Q: How does a small helical binder cover an oily protein surface while accommodating the charged and polar groups scattered around it? The target here is a PadR family transcriptional regulator from Chloroflexota.

Target sequence: MTGLQQLRRGSTPMLILSVLADGRMYGYQIMRELERRSEGYFTMTAALLYPALHQLEQDGLVESEWEGAPEPKSAAGPGKRRRRYYTITPQGRKRLAHSQAEWQCFLTRLFKTLQGGEPGTQERQL

Starting minibinder: QDLLEELLSMSPRDFMRALRRMLREFLRRLRRRRGGGSRDDRELIRRIREAMALAAEFHMIFNSPS

Here is the predicted structure of the unmutated complex.
Amino acid sequence: MTGLQQLRRGSTPMLILSVLADGRMYGYQIMRELERRSEGYFTMTAALLYPALHQLEQDGLVESEWEGAPEPKSAAGPGKRRRRYYTITPQGRKRLAHSQAEWQCFLTRLFKTLQGGEPGTQERQL
Amino acid sequence: QDLLEELLSMSPRDFMRALRRMLREFLRRLRRRRGGGSRDDRELIRRIREAMALAAEFHMIFNSPS
Repeated sequence: MTGLQQLRRGSTPMLILSVLADGRMYGYQIMRELERRSEGYFTMTAALLYPALHQLEQDGLVESEWEGAPEPKSAAGPGKRRRRYYTITPQGRKRLAHSQAEWQCFLTRLFKTLQGGEPGTQERQL
Repeated sequence: QDLLEELLSMSPRDFMRALRRMLREFLRRLRRRRGGGSRDDRELIRRIREAMALAAEFHMIFNSPS
């Protein structure tokens, strides 16, 4: 697997981990924080967020808790009364740091290609 | 290192603006070869466009204010 392919597979999970590195959040907070940090460049949807959170939890990079005790008696209604909070794990922090190093290497190669770029010479470095 | 550090200190919008400008200059140099349109050139351009999209995402991951 090439470095570019590995970074592509990990971009959505790493966005989530980067937000959670600053503190635990529930899903809506994560989406709002990503939109705020990107100044509107990215809008993460629930359809992208929750499968990624599920996978992160399965991989041990994130863990979750319900707010308060786990009680089945919920008030009926369209609004949610309980929130599921997500917290980055130590393994998640190690994964994020590793991705930062890979990202910096990838950016160095991209910039060399764009600045030095005769076709063919730079291809193998991407 | 100088350009990389400057780009990493930019806001996400300024970072993307700089990348798009760099791509435009790269494409101008490629067209000057008069051999543009080769399979190798088209594949390289595709890879660069993918790389730029990922760079935007990773800039947000690692350069957001804490």

A: It has to match both shape and chemistry. Initially, the binder's first two helices lie against target F111 and L114, while its third runs past target R8, L15 and W103. All structures and binding effects here are computed, and would take experiments to confirm. Each binder mutant is built on, and compared with, the best design so far, called the reference.

Q: Should E57I+F62Q be considered a predicted gain in binding?

A: Yes, and it becomes the reference. In helix 3, I57 trades a hydrogen bond to target S11 for contact with L15, keeping F42. Q62 retains target W103 but leaves L96 and Q100. Isoleucine plausibly suits its oily neighbors, though neither mutation is isolated.

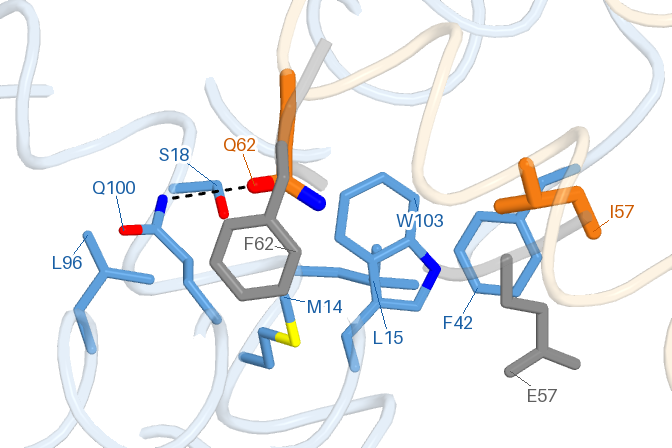
E57I+F62Q, with old side chains gray, new ones orange, and target residues including L15, F42 and W103 blue. Here and below, any dashes link polar atoms that lie close in one sampled model; a bond that most other predictions lack is treated as absent in the text.

Q: Is E50R+A51R expected to outperform the reference?

A: No, it underperforms. Helix 3 loses its salt bridge from E50 to target R8, while R51 keeps target F106 and exchanges L110 for L126. Placing positive charge near R8 may be part of the cost.

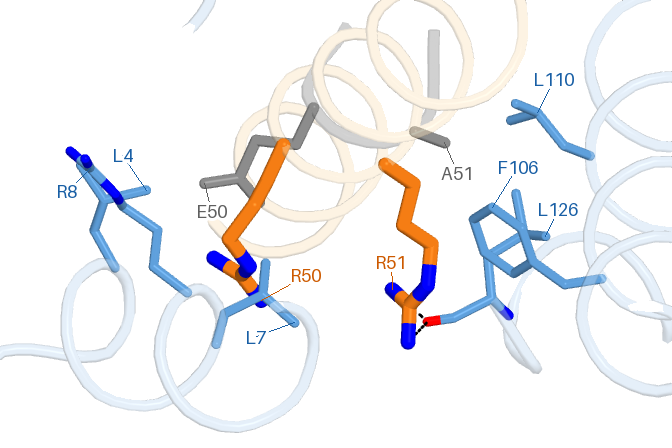
E50R+A51R near target R8, F106, L110 and L126.

Q: True or false: L4M+L19R is predicted to favor binding.

A: False; it strongly disfavors it. In the reference, L4 in helix 1 and L19 in helix 2 both meet target F111. The mutant has no reliable placement, so a penalty for burying arginine there is only an inference.

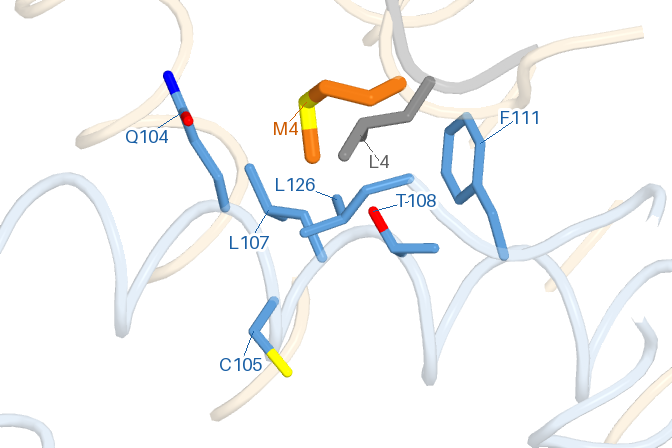
L4M beside target L107, T108 and F111.

Q: What is the verdict on R47Q+E50D+M60Q: help, hindrance or neither?

A: A large predicted hindrance, with the bound arrangement left uncertain. Of these helix 3 residues, R47 only grazes the target, whereas E50 pairs with target R8 and M60 rests against S38 and Y41. Shortening the acid or making position 60 polar could each contribute.

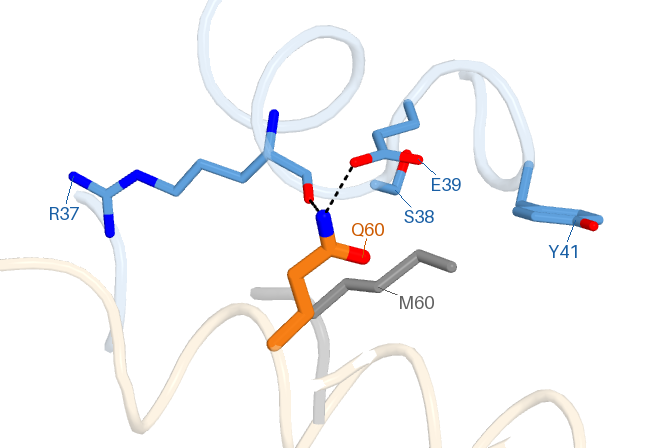
M60Q among target R37, S38, E39 and Y41.

Q: Does the modelled binder bind better with L3R+R29H?

A: No, worse. Position 3 in helix 1 stays marginal, but helix 2 loses the hydrogen bond from R29 to the backbone of target L114. Histidine is probably too short to reach it.

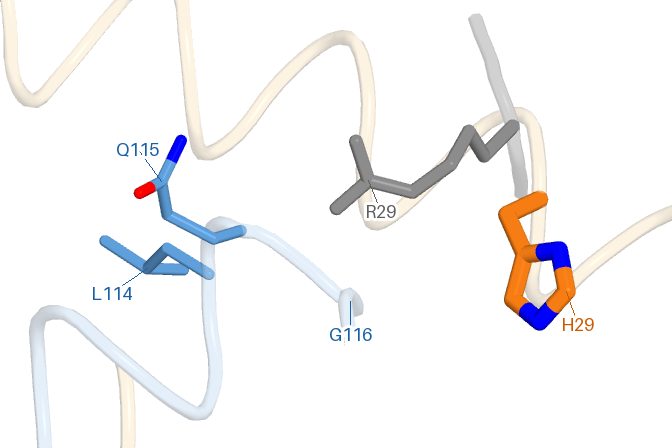
R29H near target L114, Q115 and G116.

Q: Is M22L+M60H a predicted gain, a loss, or neutral?

A: A large loss, and no dependable complex emerges. The reference sets M22 in helix 2 against target F111, L114 and Q115, and M60 against S38 and Y41. A branched chain or a ring may fit less readily than flexible methionine.

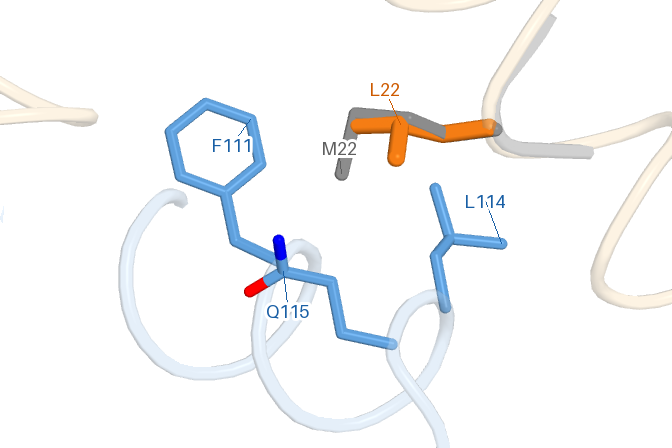
M22L, laid onto the earlier design's pose, beside target F111, L114 and Q115.

Q: Should F15L+L54V count as a gain?

A: No, predicted binding falls sharply. In the reference, F15 in helix 2 brushes target L107 and L54 in helix 3 leans on R8. Both side chains shrink, and valine suits helices less well, but the mutant's position is too uncertain to establish a cause.

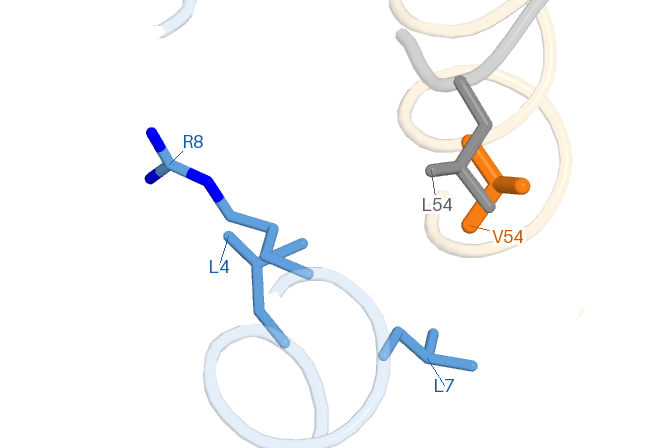
L54V near target L4, L7 and R8.

Q: Does H59Y+Q62F+P65S outperform the reference?

A: No, it is predicted to do far worse. In helix 3, Y59 settles against target W103 and F62 adds S18 and Q100, while loop position 65 loses a faint contact with target R36. These contacts do not explain the drop.

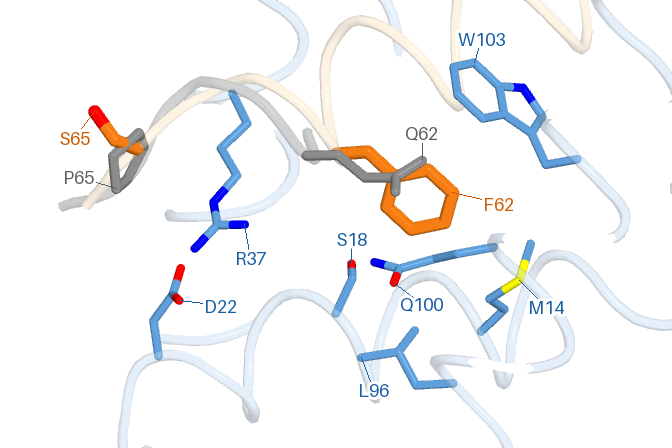
Q62F+P65S with target S18, R37, Q100 and W103.

Q: True or false: E50D+H59M would favor binding.

A: False; it is expected to disfavor it. D50 meets target G3 instead of pairing with R8, and M59 loses histidine's light touch on target W103. Aspartate keeps the charge but apparently lacks glutamate's reach.

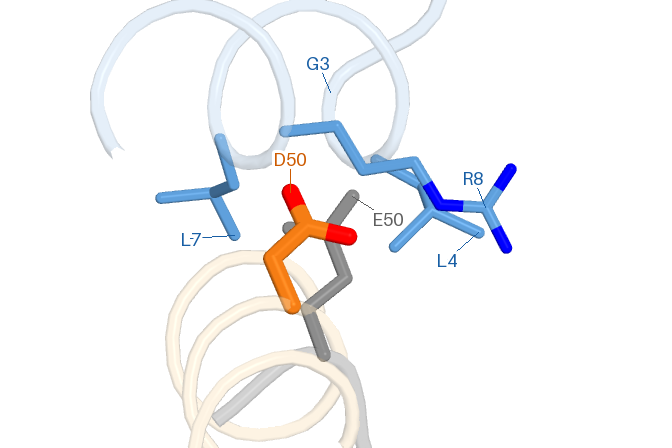
E50D beside target G3, L4, L7 and R8.

Q: Is I57S+M60Y a help, a hindrance or neither?

A: A predicted hindrance. S57 only skims target L15 and F42, which isoleucine covers. Y60 extends to target R37 and E39, but binder I61 loses its backbone hydrogen bond to R37. These losses may outweigh new polar contacts from binder R13 and R20.

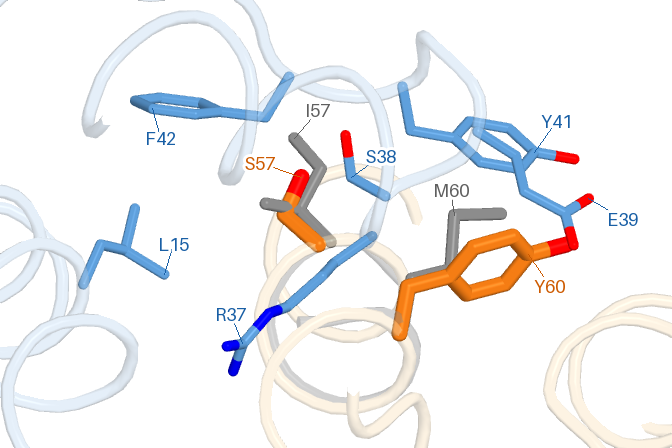
I57S+M60Y among target L15, R37, Y41 and F42.

Q: Is binding expected to be better with M22E+I61V?

A: Yes, better, and both mutations carry forward. E22 keeps methionine's contacts and adds a hydrogen bond to target Q115. In helix 3, the smaller V61 preserves contact with target L15, L34 and R37, backbone hydrogen bond included. The new bond may help, as may added contacts from binder L7 and F15 to target L107.

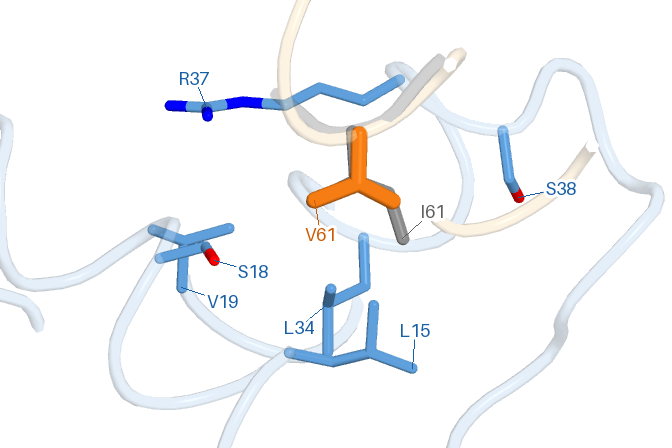
I61V beside target L15, L34 and R37.

Q: How would you label M52V+H59Y+S64P: gain, loss or neutral?

A: A computed gain, making this the reference. In helix 3, V52 sits against target L110, which methionine scarcely reaches. Y59 keeps target W103, and P64 in the loop keeps R37. Closer nonpolar packing or a stiffer tail could be responsible. H59Y also appears in an earlier losing mutant, so its own effect is unclear.

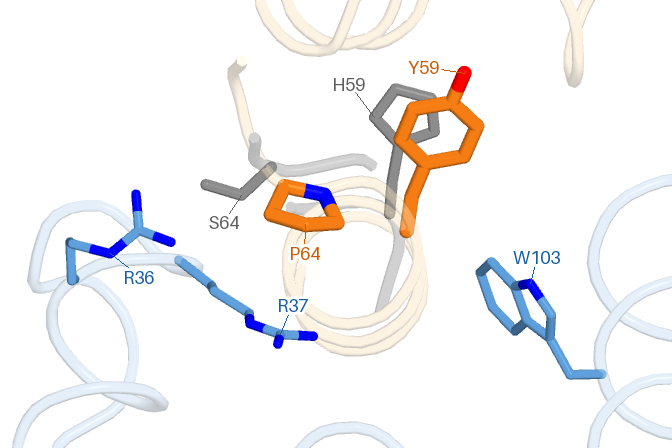
H59Y+S64P with target R36, R37 and W103.

Q: Should L3A+E6R+A55Q be considered a gain?

A: No, it is a large predicted loss. In helix 1, A3 gives up faint contacts and position 6 stays off the target. In helix 3, Q55 hydrogen-bonds to target W103 and presses against F106, L107 and L110, all of which alanine merely brushes. Binder E22 loses its bond to target Q115, so the added bulk may disturb the wider fit.

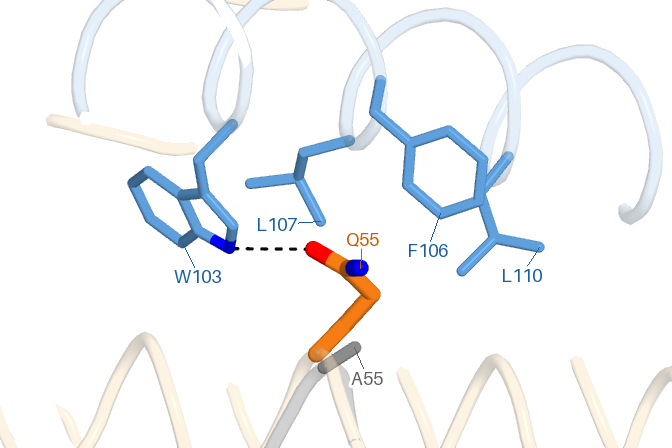
A55Q among target W103, F106, L107 and L110.

Q: Does F15W+R34S outperform the reference in the predictions?

A: No, it falls far behind and cannot be placed with confidence. In the reference's helix 2, F15 lies against target L107 and F111, while R34 has no lasting partner on the target. Tryptophan may be too large, though serine could also weaken the helix.

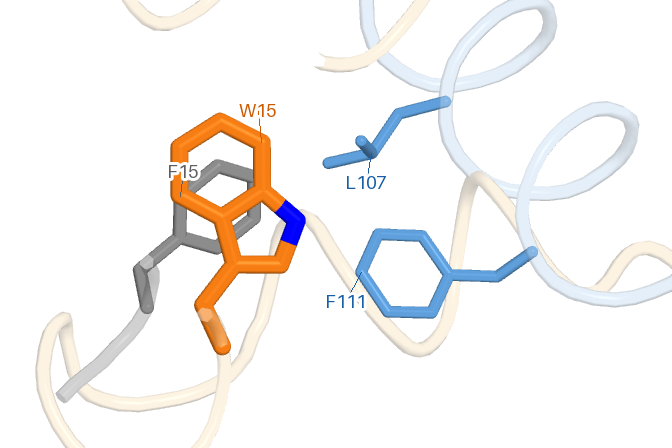
F15W, laid onto the earlier design's pose, near target L107 and F111.

Q: True or false: M16R+A55Q would favor binding.

A: False; computed binding is much poorer. Position 16 in helix 2, previously unengaged, gains a salt bridge to target E39, and Q55 again bonds to W103. Binder I57, however, loses target L15. New polar bonds may not repay crowding glutamine into an oily patch.

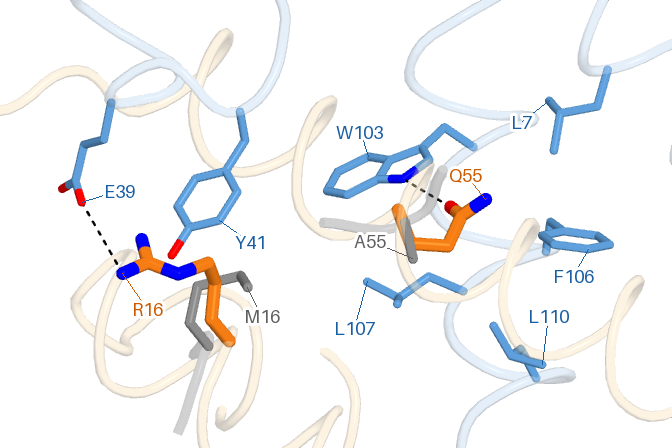
M16R+A55Q with target E39, W103, F106 and L110.

Q: And the verdict on E6R+L54E?

A: Neither help nor hindrance in the predictions, so the reference stays. R6 remains unengaged, and E54 swaps contact with target L7 for a hydrogen bond to S11, possibly an even trade.

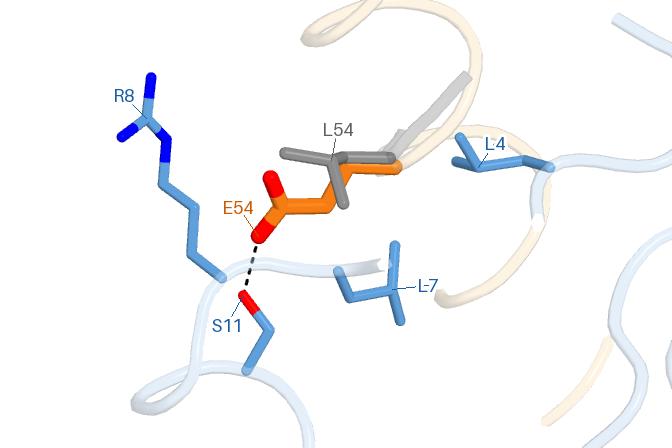
L54E near target L7, R8 and S11.

Q: Does the binder do better with D2T+L4I+L19M?

A: No, predicted binding is worse. Position 2 stays off the target, I4 adds target L107 to Q104, and M19 adds L110 to F111. Meanwhile binder F15 loses target F111, and binder E22 loses its bond to Q115. The local gains seem to come at their neighbors' expense.

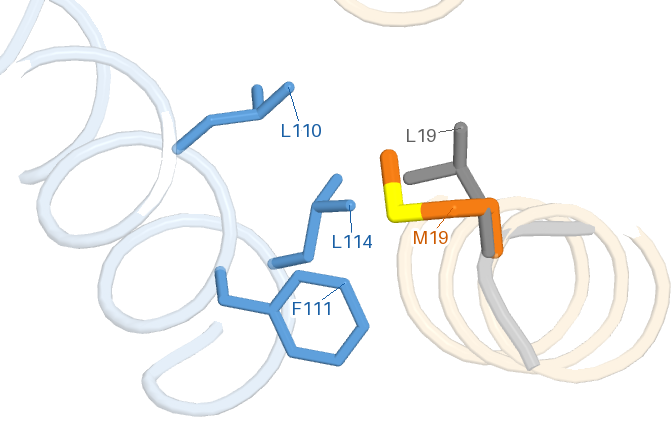
L19M beside target L110, F111 and L114.

Q: Gain, loss or neutral for M16R+L54E+A55Q?

A: A large predicted loss, with no trustworthy structure to inspect. Adjacent polar residues replace L54, which meets target L7, and A55, which faces W103 and F106. Stripping water from both could be costly.

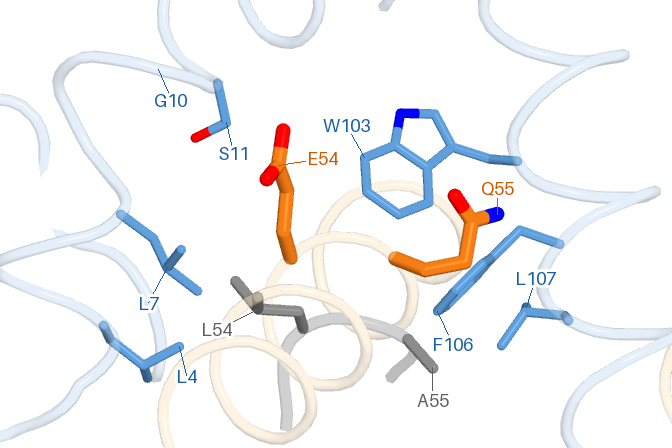
L54E+A55Q with target L7, S11, W103 and F106.

Q: Should E6R+A55Q count as a gain?

A: No, modelled binding drops steeply. R6 now hydrogen-bonds to the backbone of target R124 and Q55 contacts F106, but binder L44, F58 and Q62 lose target E123, L7 and M14, respectively. Since E6R also occurs in a neutral mutant, A55Q is the likelier cause, though it never appears alone.

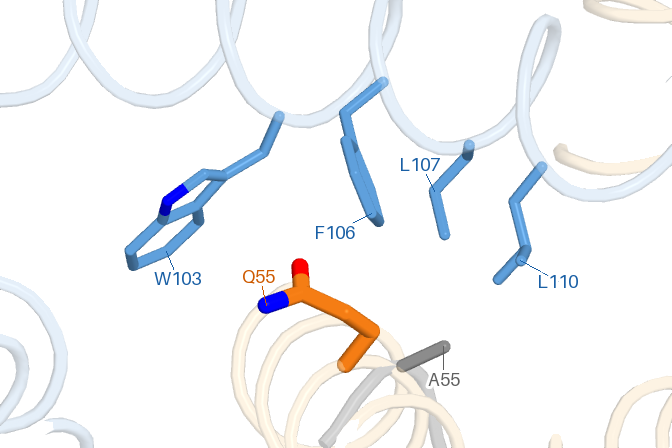
A55Q facing target W103, F106, L107 and L110.

Q: Which design comes out best overall?

A: The one carrying M22E+M52V+E57I+H59Y+I61V+F62Q+S64P. It is predicted to bind far better than the start, with a confidently modelled interface.

Its sequence: QDLLEELLSMSPRDFMRALRRELREFLRRLRRRRGGGSRDDRELIRRIREAVALAAIFYMVQNPPS

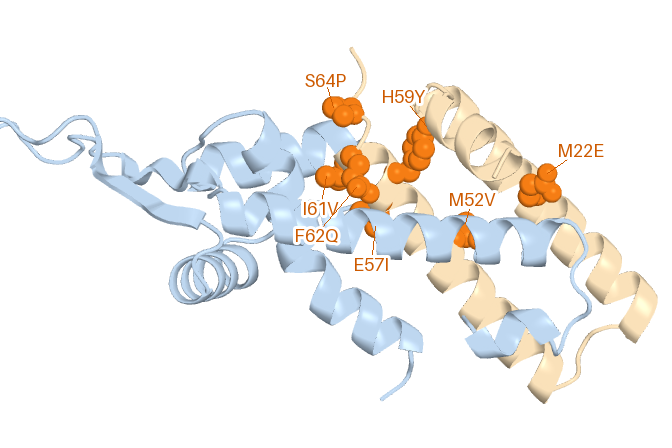
The whole final complex, with the target pale blue, the binder pale orange, and side chains that differ from the start as orange spheres.

Q: What does this target want from a binder?

A: The predictions favor closely fitted nonpolar side chains, although mutations made together leave individual roles tentative. Binder L7, F15, L19 and F26 cover the target patch formed by L107, F111 and L114. Along helix 3, V52 meets target L110, while I57, F58 and V61 surround target L15. Aromatic F58 and Y59 meet target W103, and flexible M60 lies against target S38 and Y41.

Around these, they favor polar groups with enough reach: binder E50 for target R8, E22 for target Q115, R29 for the target's L114 backbone, and Q62 for target Q100.

They favor keeping alanine at binder position 55, since every mutant with glutamine there fares far worse. They also argue against combinations that shorten E50 or reverse its charge, put arginine at 19 or serine at 57, resize F15, or replace M60. Extra contacts are a poor guide to predicted binding when established ones are lost along the way.